Side chains at the interface between a nanobody and a blue copper protein

The starting design is a nanobody modeled against a blue (type 1) copper domain-containing protein from a Candidatus Manganitrophaceae bacterium, where it sits mainly on loops. Every structure and binding outcome here comes from computation, and none from measurement.

Target sequence: MTYLEKRFKKPQMIIGLLACVAFSSCDLFPDPQSTKISIQPDSTYLEDAAFSPNPTIVHFGGTVVWKNNDKVIHSIVGDAKSGVCAFKSDEINQGRTYKKTFLKRTTCNYYCGVHGKTMRGKIIVR

Starting nanobody: QVQLVESGGGLVQAGGSLRLSCAASGSISNIFAMGWYRQAPGKQRELVAAIFSRGRIKYADSVKGRFTISRDNAKNTVYLQMNSLKPGDTAVYYCNLIIRDNGEVNHYWGQGTQVTVSS

Backbone model:
């Protein structure tokens, strides 16, 4: 019995293959409109080199994705009390991400909420 | 291609001194920082000292006053003078080079040099 338990082989491969064939480039990876920031390995005291790229330039309306490539927990905190630059992530475990979409032309400074301003970054929305 | 060549490690008695050197060669431009990390068995790698291209220096609290980092910009070489060595300084010491070019950050590492401080 339990066809569903034994047969979770629903044709996800077929759906994936059709998507790949239909778009010829077969991009199963990133959102092409997103801009990625790496939280660097061993970065706790690396100041402006803790995040890469830094500064990060994003087009108006674009989404920024921070990925924690370090082995310790980090978080992303905008260095502003209010407004578009007053963002704050939850803790980001190794390999996990945080996203924010920027809908106003601005420049935002940010830092790691776990380690403070020994880790600093800048987003430039153009 | 970037290469880091480390030298100066070895065995020393407590209270002694060692001087580490690390020369960077290859396609090197836009150096952001050079420095030293260390890793003892069963421990995570930790920062020992870093010197930033703008001149700022950072030391781990455990080595302040005993270790001095310096750099020769003409040779792309970083040095670590380690004085008043303690058995707790025993570790593999890794040279680190950080290049930041157009906002992109890349780390380069040496193969490490063993420092052993005996009682």
């Amino acid at each position: 019995m339990t066809y569903l338990e034994k047969r979770f082989k629903k044709p996800q491969m077929i759906i994936g293959l059709l998507a790949c064939v239909a778009f010829s480039s077969c991009d199963l990876f990133p959102d092409p409109q997103s801009t990625k920031i790496s939280i660097q390995p061993d970065s706790t005291y690396l100041e402006d080199a803790a995040f890469s790229p830094n500064p990060t330039i994003v087009h108006f309306g674009g989404t920024v994705v921070w990925k924690n490539n370090d082995k310790v927990i980090h978080s992303i905190v905008g260095d502003a009390k209010s407004g578009v630059c007053a963002f704050k992530s939850d803790e980001i475990n190794q390999g996990r991400t945080y996203k924010k979409t920027f809908l106003k032309r601005t420049t935002c400074n940010y830092y790691c909420g776990v380690h403070g301003k020994t880790m600093r970054g800048k987003i430039i929305v153009r | 291609q970037v290469q880091l060549v480390e030298s100066g490690g070895g065995l020393v008695q407590a209270g002694g001194s060692l001087r580490l050197s690390c020369a960077a060669s290859g396609s090197i431009s836009n150096i952001f920082a050079m420095g030293w990390y260390r890793q003892a068995p069963g421990k995570q790698r930790e920062l020992v000292a870093a010197i930033f291209s703008r001149g700022r220096i950072k030391y781990a609290d455990s080595v302040k006053g005993r270790f001095t980092i310096s750099r020769d910009n003409a040779k792309n070489t970083v040095y670590l003078q380690m004085n008043s060595l303690k058995p707790g300084d025993t570790a593999v010491y890794y040279c680190n080079l950080i290049i930041r070019d157009n906002g992109e950050v890349n780390h380069y590492w040496g193969q490490g040099t063993q420092v052993t401080v005996s009682s």

Residues are numbered sequentially along each chain, without an antibody numbering scheme. The binder's CDR3 runs along the target's S52 to N54, making backbone hydrogen bonds through R100, G103 and V105. CDR1 rests on the target's D48 and A49, CDR2 meets its Y45 and E47, and framework residues Y37 and R45 reach its D42. Each variant is made from the template, the best design so far, and compared with it.

The first replacement modeled is F52Y in CDR2, and it appears to impair binding. The binder's phenylalanine packs against the target's E47. Tyrosine adds only a hydroxyl, yet the variant cannot be placed reliably, so there are no new contacts to explain the loss.

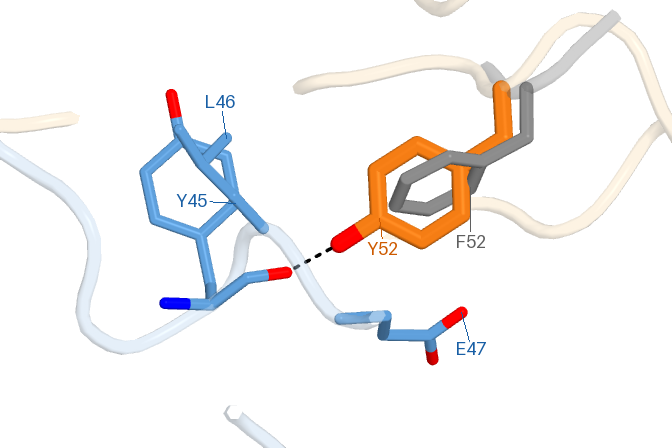
F52Y is shown with the target's Y45, L46 and E47, with the old side chain gray, the new one orange and target residues blue. In every panel, a dashed line is a polar contact in that particular model; a bond that most other predictions lack is treated as absent in the text.

For the binder carrying R56K and K58I in CDR2, predicted association is on par with the template. Lysine at 56 keeps both the packing and the salt bridge with the target's E47, as suits another long, positive side chain. Isoleucine at 58 only grazes the target's Y45, where lysine packed, which suggests that this contact matters little. The template stays.

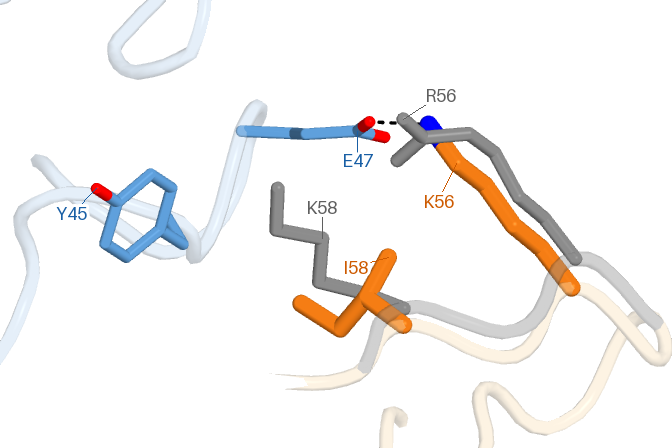
R56K and K58I are shown with the target's Y45 and E47.

R100Y in CDR3 makes the predicted interaction weaker. The binder's arginine hydrogen-bonds to the backbone of the target's N54, while the tyrosine variant has no dependable pose. A rigid, neutral ring may be a poor substitute for a flexible, positive donor beside these acidic loops.

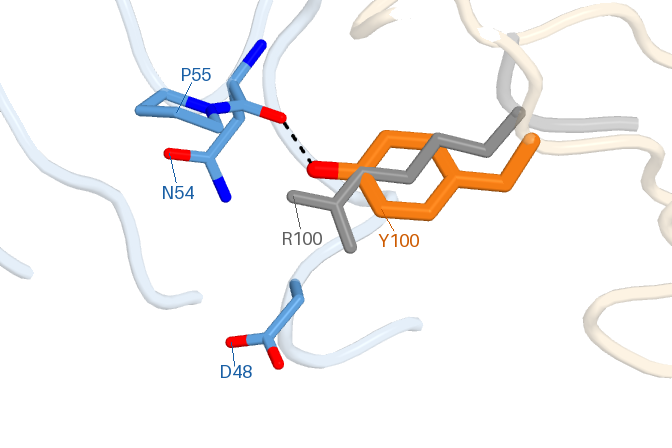
R100Y is shown with the target's D48, N54 and P55.

Following R56E and V105P, the binder is expected to bind far more weakly. No trustworthy pose emerges, and either replacement could be responsible. Glutamate puts a negative charge where arginine paired with the target's E47. Proline, which lacks a backbone NH, replaces a valine that packs on the target's Q40, A49 and S52 and makes a backbone hydrogen bond to S52.

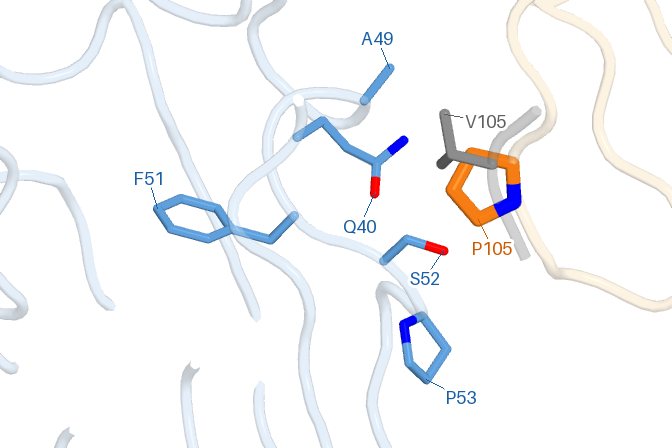
V105P is shown with the target's Q40, A49, F51, S52 and P53, with the variant laid onto the template's pose.

After F32K in CDR1, the binder shows a predicted gain in affinity. Phenylalanine lay against the target's D48 and A49. Lysine still packs on A49 and adds a salt bridge to D48, so charge pairing is the likely benefit.

Other contacts adjust as well. The binder's F52 now packs on the target's Y45 and its R54 on E47, while its Y37 shifts from a backbone hydrogen bond to another hydrogen bond with D42. The binder's R45 loses its salt bridge to D42, and its L47 leaves Y45. This variant becomes the template.

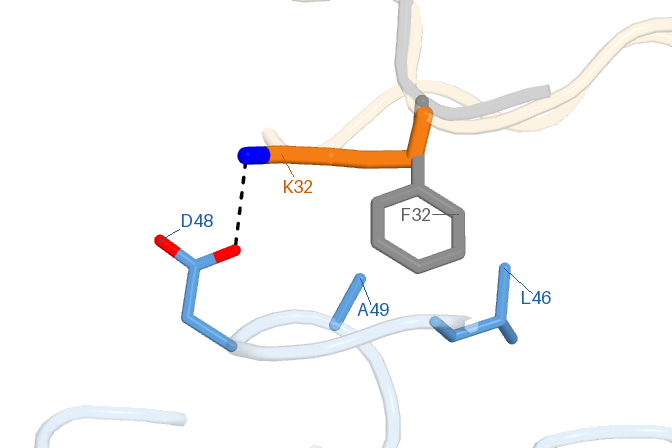
F32K is shown with the target's L46, D48 and A49, with the old binder laid onto the new pose.

In the variant with R54K and K58H, the modeled interaction is weakened. The binder's R54 packs and forms a salt bridge with the target's E47, despite the like charge of the target's R120 nearby. Lysine makes no lasting contact there, whereas histidine at 58 keeps the packing on the target's Y45. Position 54 is thus the likelier cause, although the binder's K32 and R56 pick up salt bridges to E47 and other contacts are lost.

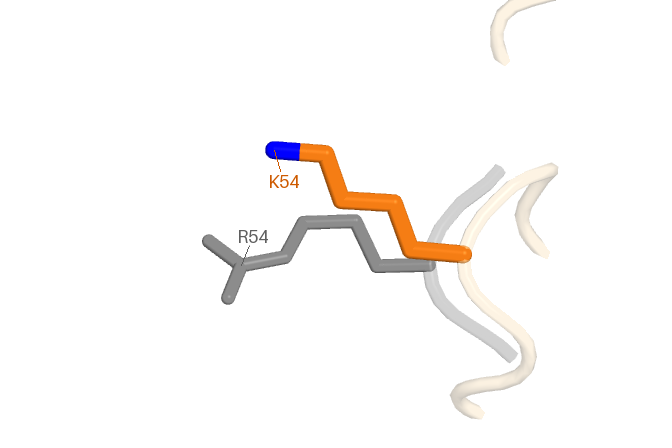
R54K is shown with the old binder laid onto the new pose and no target residue close enough to draw.

The next replacement modeled is V105I, and it appears to impair binding severely. Valine fits against the target's Q40, A49 and S52, but with isoleucine the pose is uncertain. The side chain is just one carbon larger, suggesting that space here is tight.

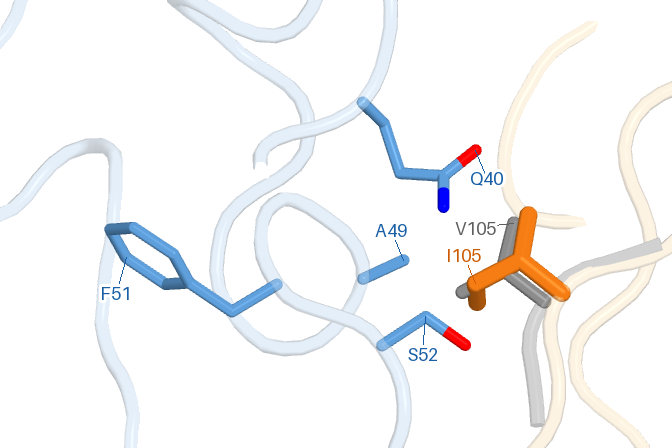
V105I is shown with the target's Q40, A49, F51 and S52.

With R54T and H107K, predicted association is disfavored relative to the template. Threonine still touches the target's E47 but cannot form a salt bridge. Lysine at 107 in CDR3 preserves histidine's hydrogen bond to the target's Q40. The missing charge pair is a plausible cause, though it is not isolated, and the binder's E104 also loses its packing on the target's P53.

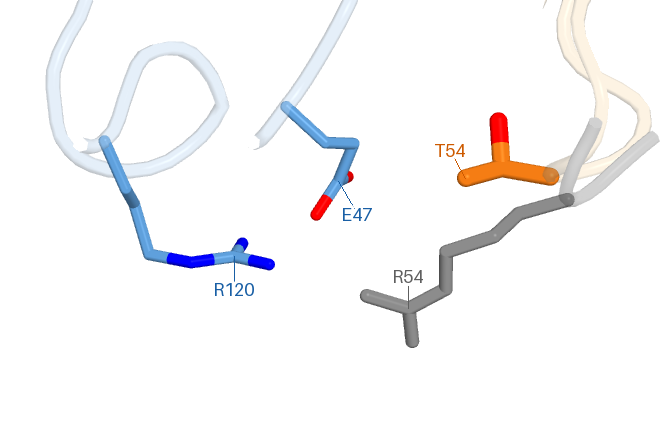
R54T is shown with the target's E47 and R120.

Together, E104F and V105I make the computed interaction weaker. Glutamate hydrogen-bonded to the target's S52 and packed on P53, whereas phenylalanine lies on P55 and I57. Isoleucine leaves the target's Q40 and S52, packs on D48 and A49, and makes a backbone hydrogen bond with N54. The binder's R100 also loses contacts with D48 and A49. CDR3 seems to have slipped along the target, perhaps to accommodate the larger residue at 105.

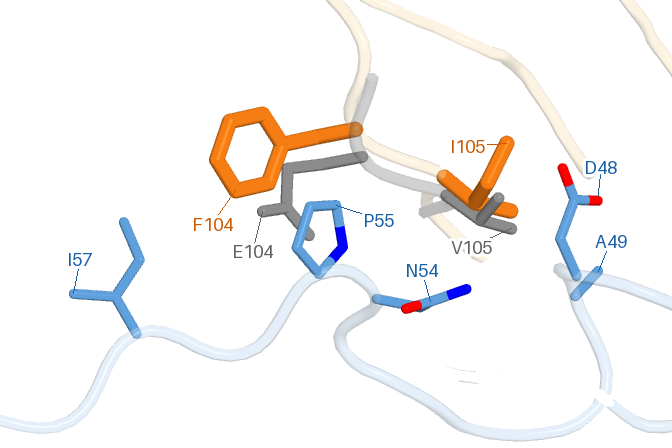
E104F and V105I are shown with the target's D48, A49, N54, P55 and I57, with the old binder laid onto the new pose.

Following K32L and F52I, the binder is predicted to bind much more weakly. Leucine cannot pair with the target's D48, and isoleucine removes the ring that packs on the target's Y45 and L46. The variant's placement is unreliable, and the two effects cannot be separated.

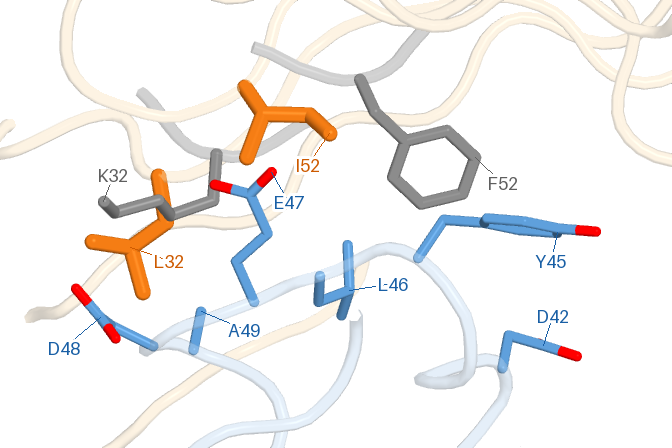
K32L and F52I are shown with the target's D42 and Y45 through A49.

After F52Y and H107W, the binder shows a gain in predicted affinity. Tyrosine keeps phenylalanine's packing on the target's Y45 and L46. Tryptophan gives up the hydrogen bond to the target's Q40 and packs on P41, a natural partner for an aromatic ring. The binder's E104 loses its packing on the target's P53.

F52Y alone was unfavorable in the starting design, where position 52 faced the target's E47. Its surroundings now differ, so it may help or may simply be carried by H107W. Both replacements enter the template.

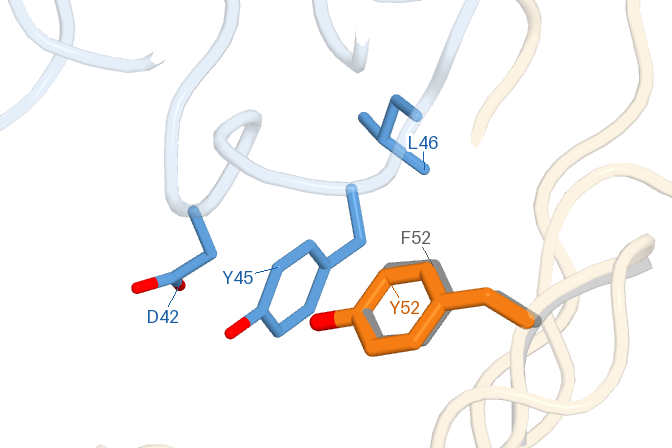
F52Y is shown with the target's D42, Y45 and L46.

In the variant with R56K and E104F, the modeled interaction is strengthened. Lysine packs on the target's Y45 as arginine did. Glutamate at 104 only brushed the target's S52 and P53, while phenylalanine packs on P53. This ring-on-proline contact, made with the binder's V105 left in place, is the more visible change, but neither replacement is tested alone. Both are carried forward.

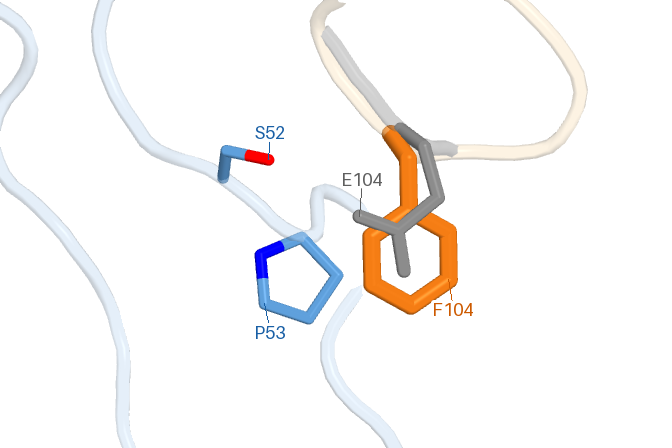
E104F is shown with the target's S52 and P53.

When V105I is modeled on this template, it appears to impair binding sharply. Isoleucine keeps valine's packing on the target's Q40, A49 and S52 and the backbone hydrogen bond to S52. The contacts therefore do not explain the loss, although crowding would fit the earlier results.

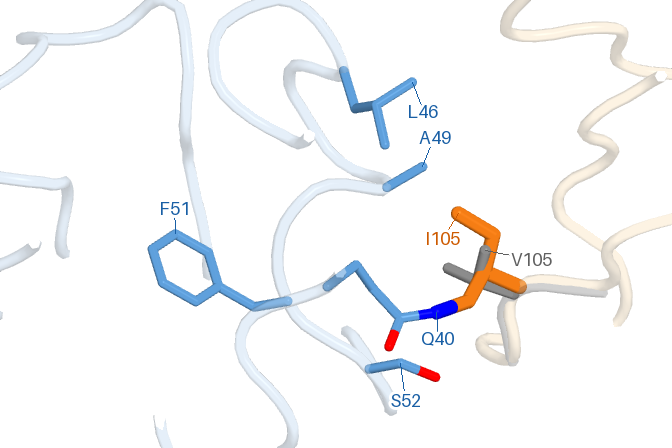
V105I is shown with the target's Q40, L46, A49, F51 and S52.

For the binder carrying R54D and D101R, predicted association is strongly disfavored, and the pose is different. Aspartate loses arginine's packing and salt bridge with the target's E47, which it would tend to repel. Position 101 in CDR3 has no stable target contact before or after. This points toward position 54, though a charge reversal at 101 could also disturb the loop.

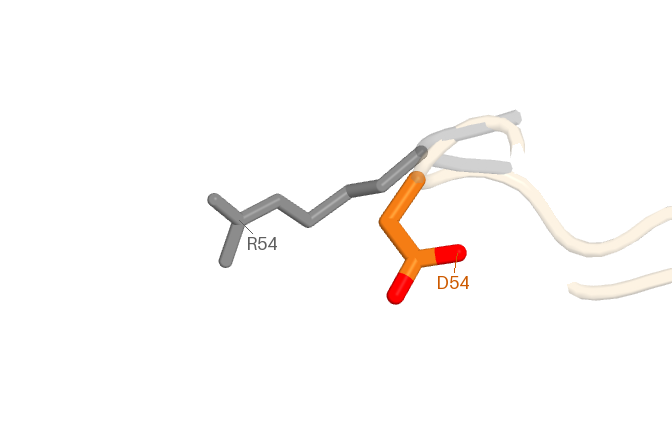
R54D is shown with the old binder laid onto the new pose and no target residue near enough to draw.

A33I in CDR1 makes the predicted interaction far weaker. Both side chains only skim the target's L46, but the pose shifts. The binder's Y37 moves from the target's D42 to P41, its Y52 leaves Y45, and its R54 stops packing on E47. The added bulk probably displaces neighboring contacts without providing a useful one of its own.

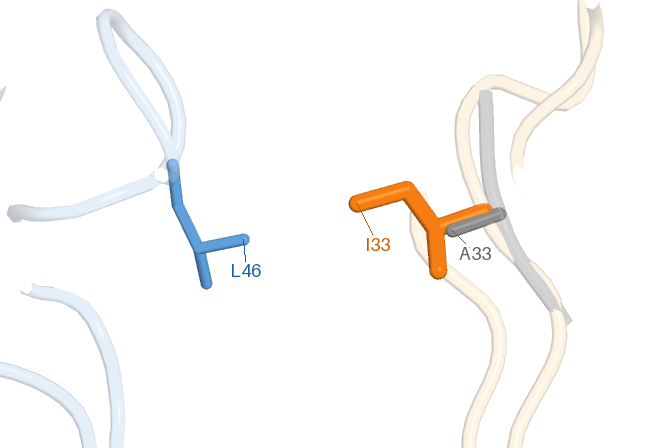
A33I is shown with the target's L46, with the old binder laid onto the new pose.

Following K58H and V105I, the binder is expected to bind far more weakly. The binder's K58 has no persistent target contact in this template, while its V105 sits against the target's Q40, A49 and S52. The variant's pose is unresolved, and since V105I alone causes a large predicted loss, it could account for this one.

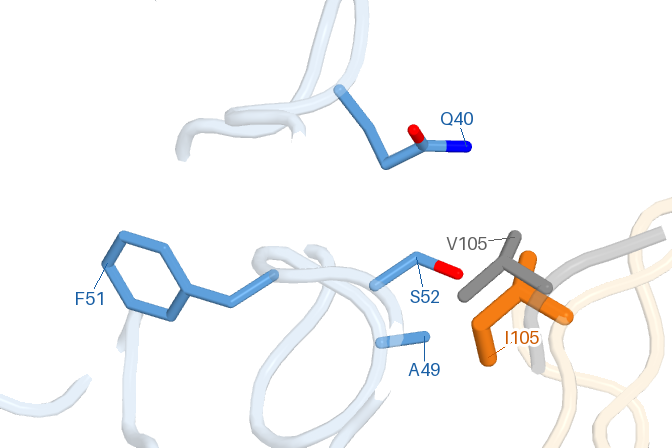
V105I is shown with the target's Q40, A49, F51 and S52, with the variant laid onto the template's pose.

The best design carries F32K, F52Y, R56K, E104F and H107W. It is predicted to bind far better than the starting design, and its interface is modeled with confidence.

Final nanobody: QVQLVESGGGLVQAGGSLRLSCAASGSISNIKAMGWYRQAPGKQRELVAAIYSRGKIKYADSVKGRFTISRDNAKNTVYLQMNSLKPGDTAVYYCNLIIRDNGFVNWYWGQGTQVTVSS

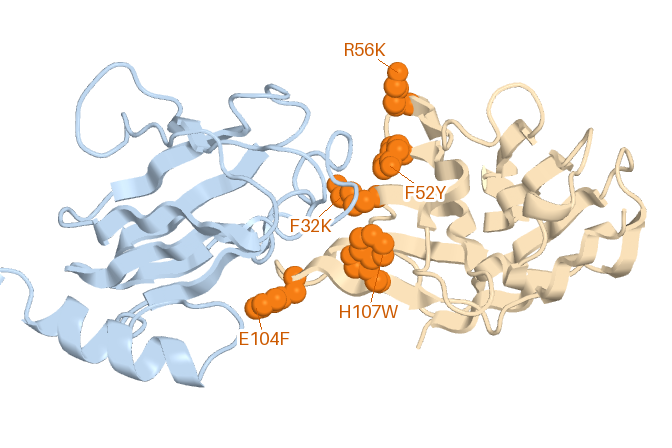
The whole final complex is shown with the target pale blue, the binder pale orange and the side chains that differ from the start as orange spheres.

For this target, the predictions favor positive side chains facing the acidic loop: the binder's K32 and R100 at the target's D48, and its R54 at E47. Every variant that replaces R54 fares worse, even with lysine, although each carries a second replacement. The favored design also has aromatic rings on the target's nonpolar surfaces, with the binder's Y52 on Y45 and L46, F104 on P53 and W107 on P41. These arrive in paired replacements, so their individual worth is less certain. Position 56 of the binder accepts lysine or arginine.

Beneath these contacts, the binder's Y37 hydrogen-bonds to the target's D42, its I98 packs on L46, and its G103 and V105 make backbone hydrogen bonds to N54 and S52. The predictions favor keeping that arrangement, with valine at 105 and alanine at 33. They disfavor extra bulk at either position, tyrosine at 100, and variants that put acidic side chains near the target's E47.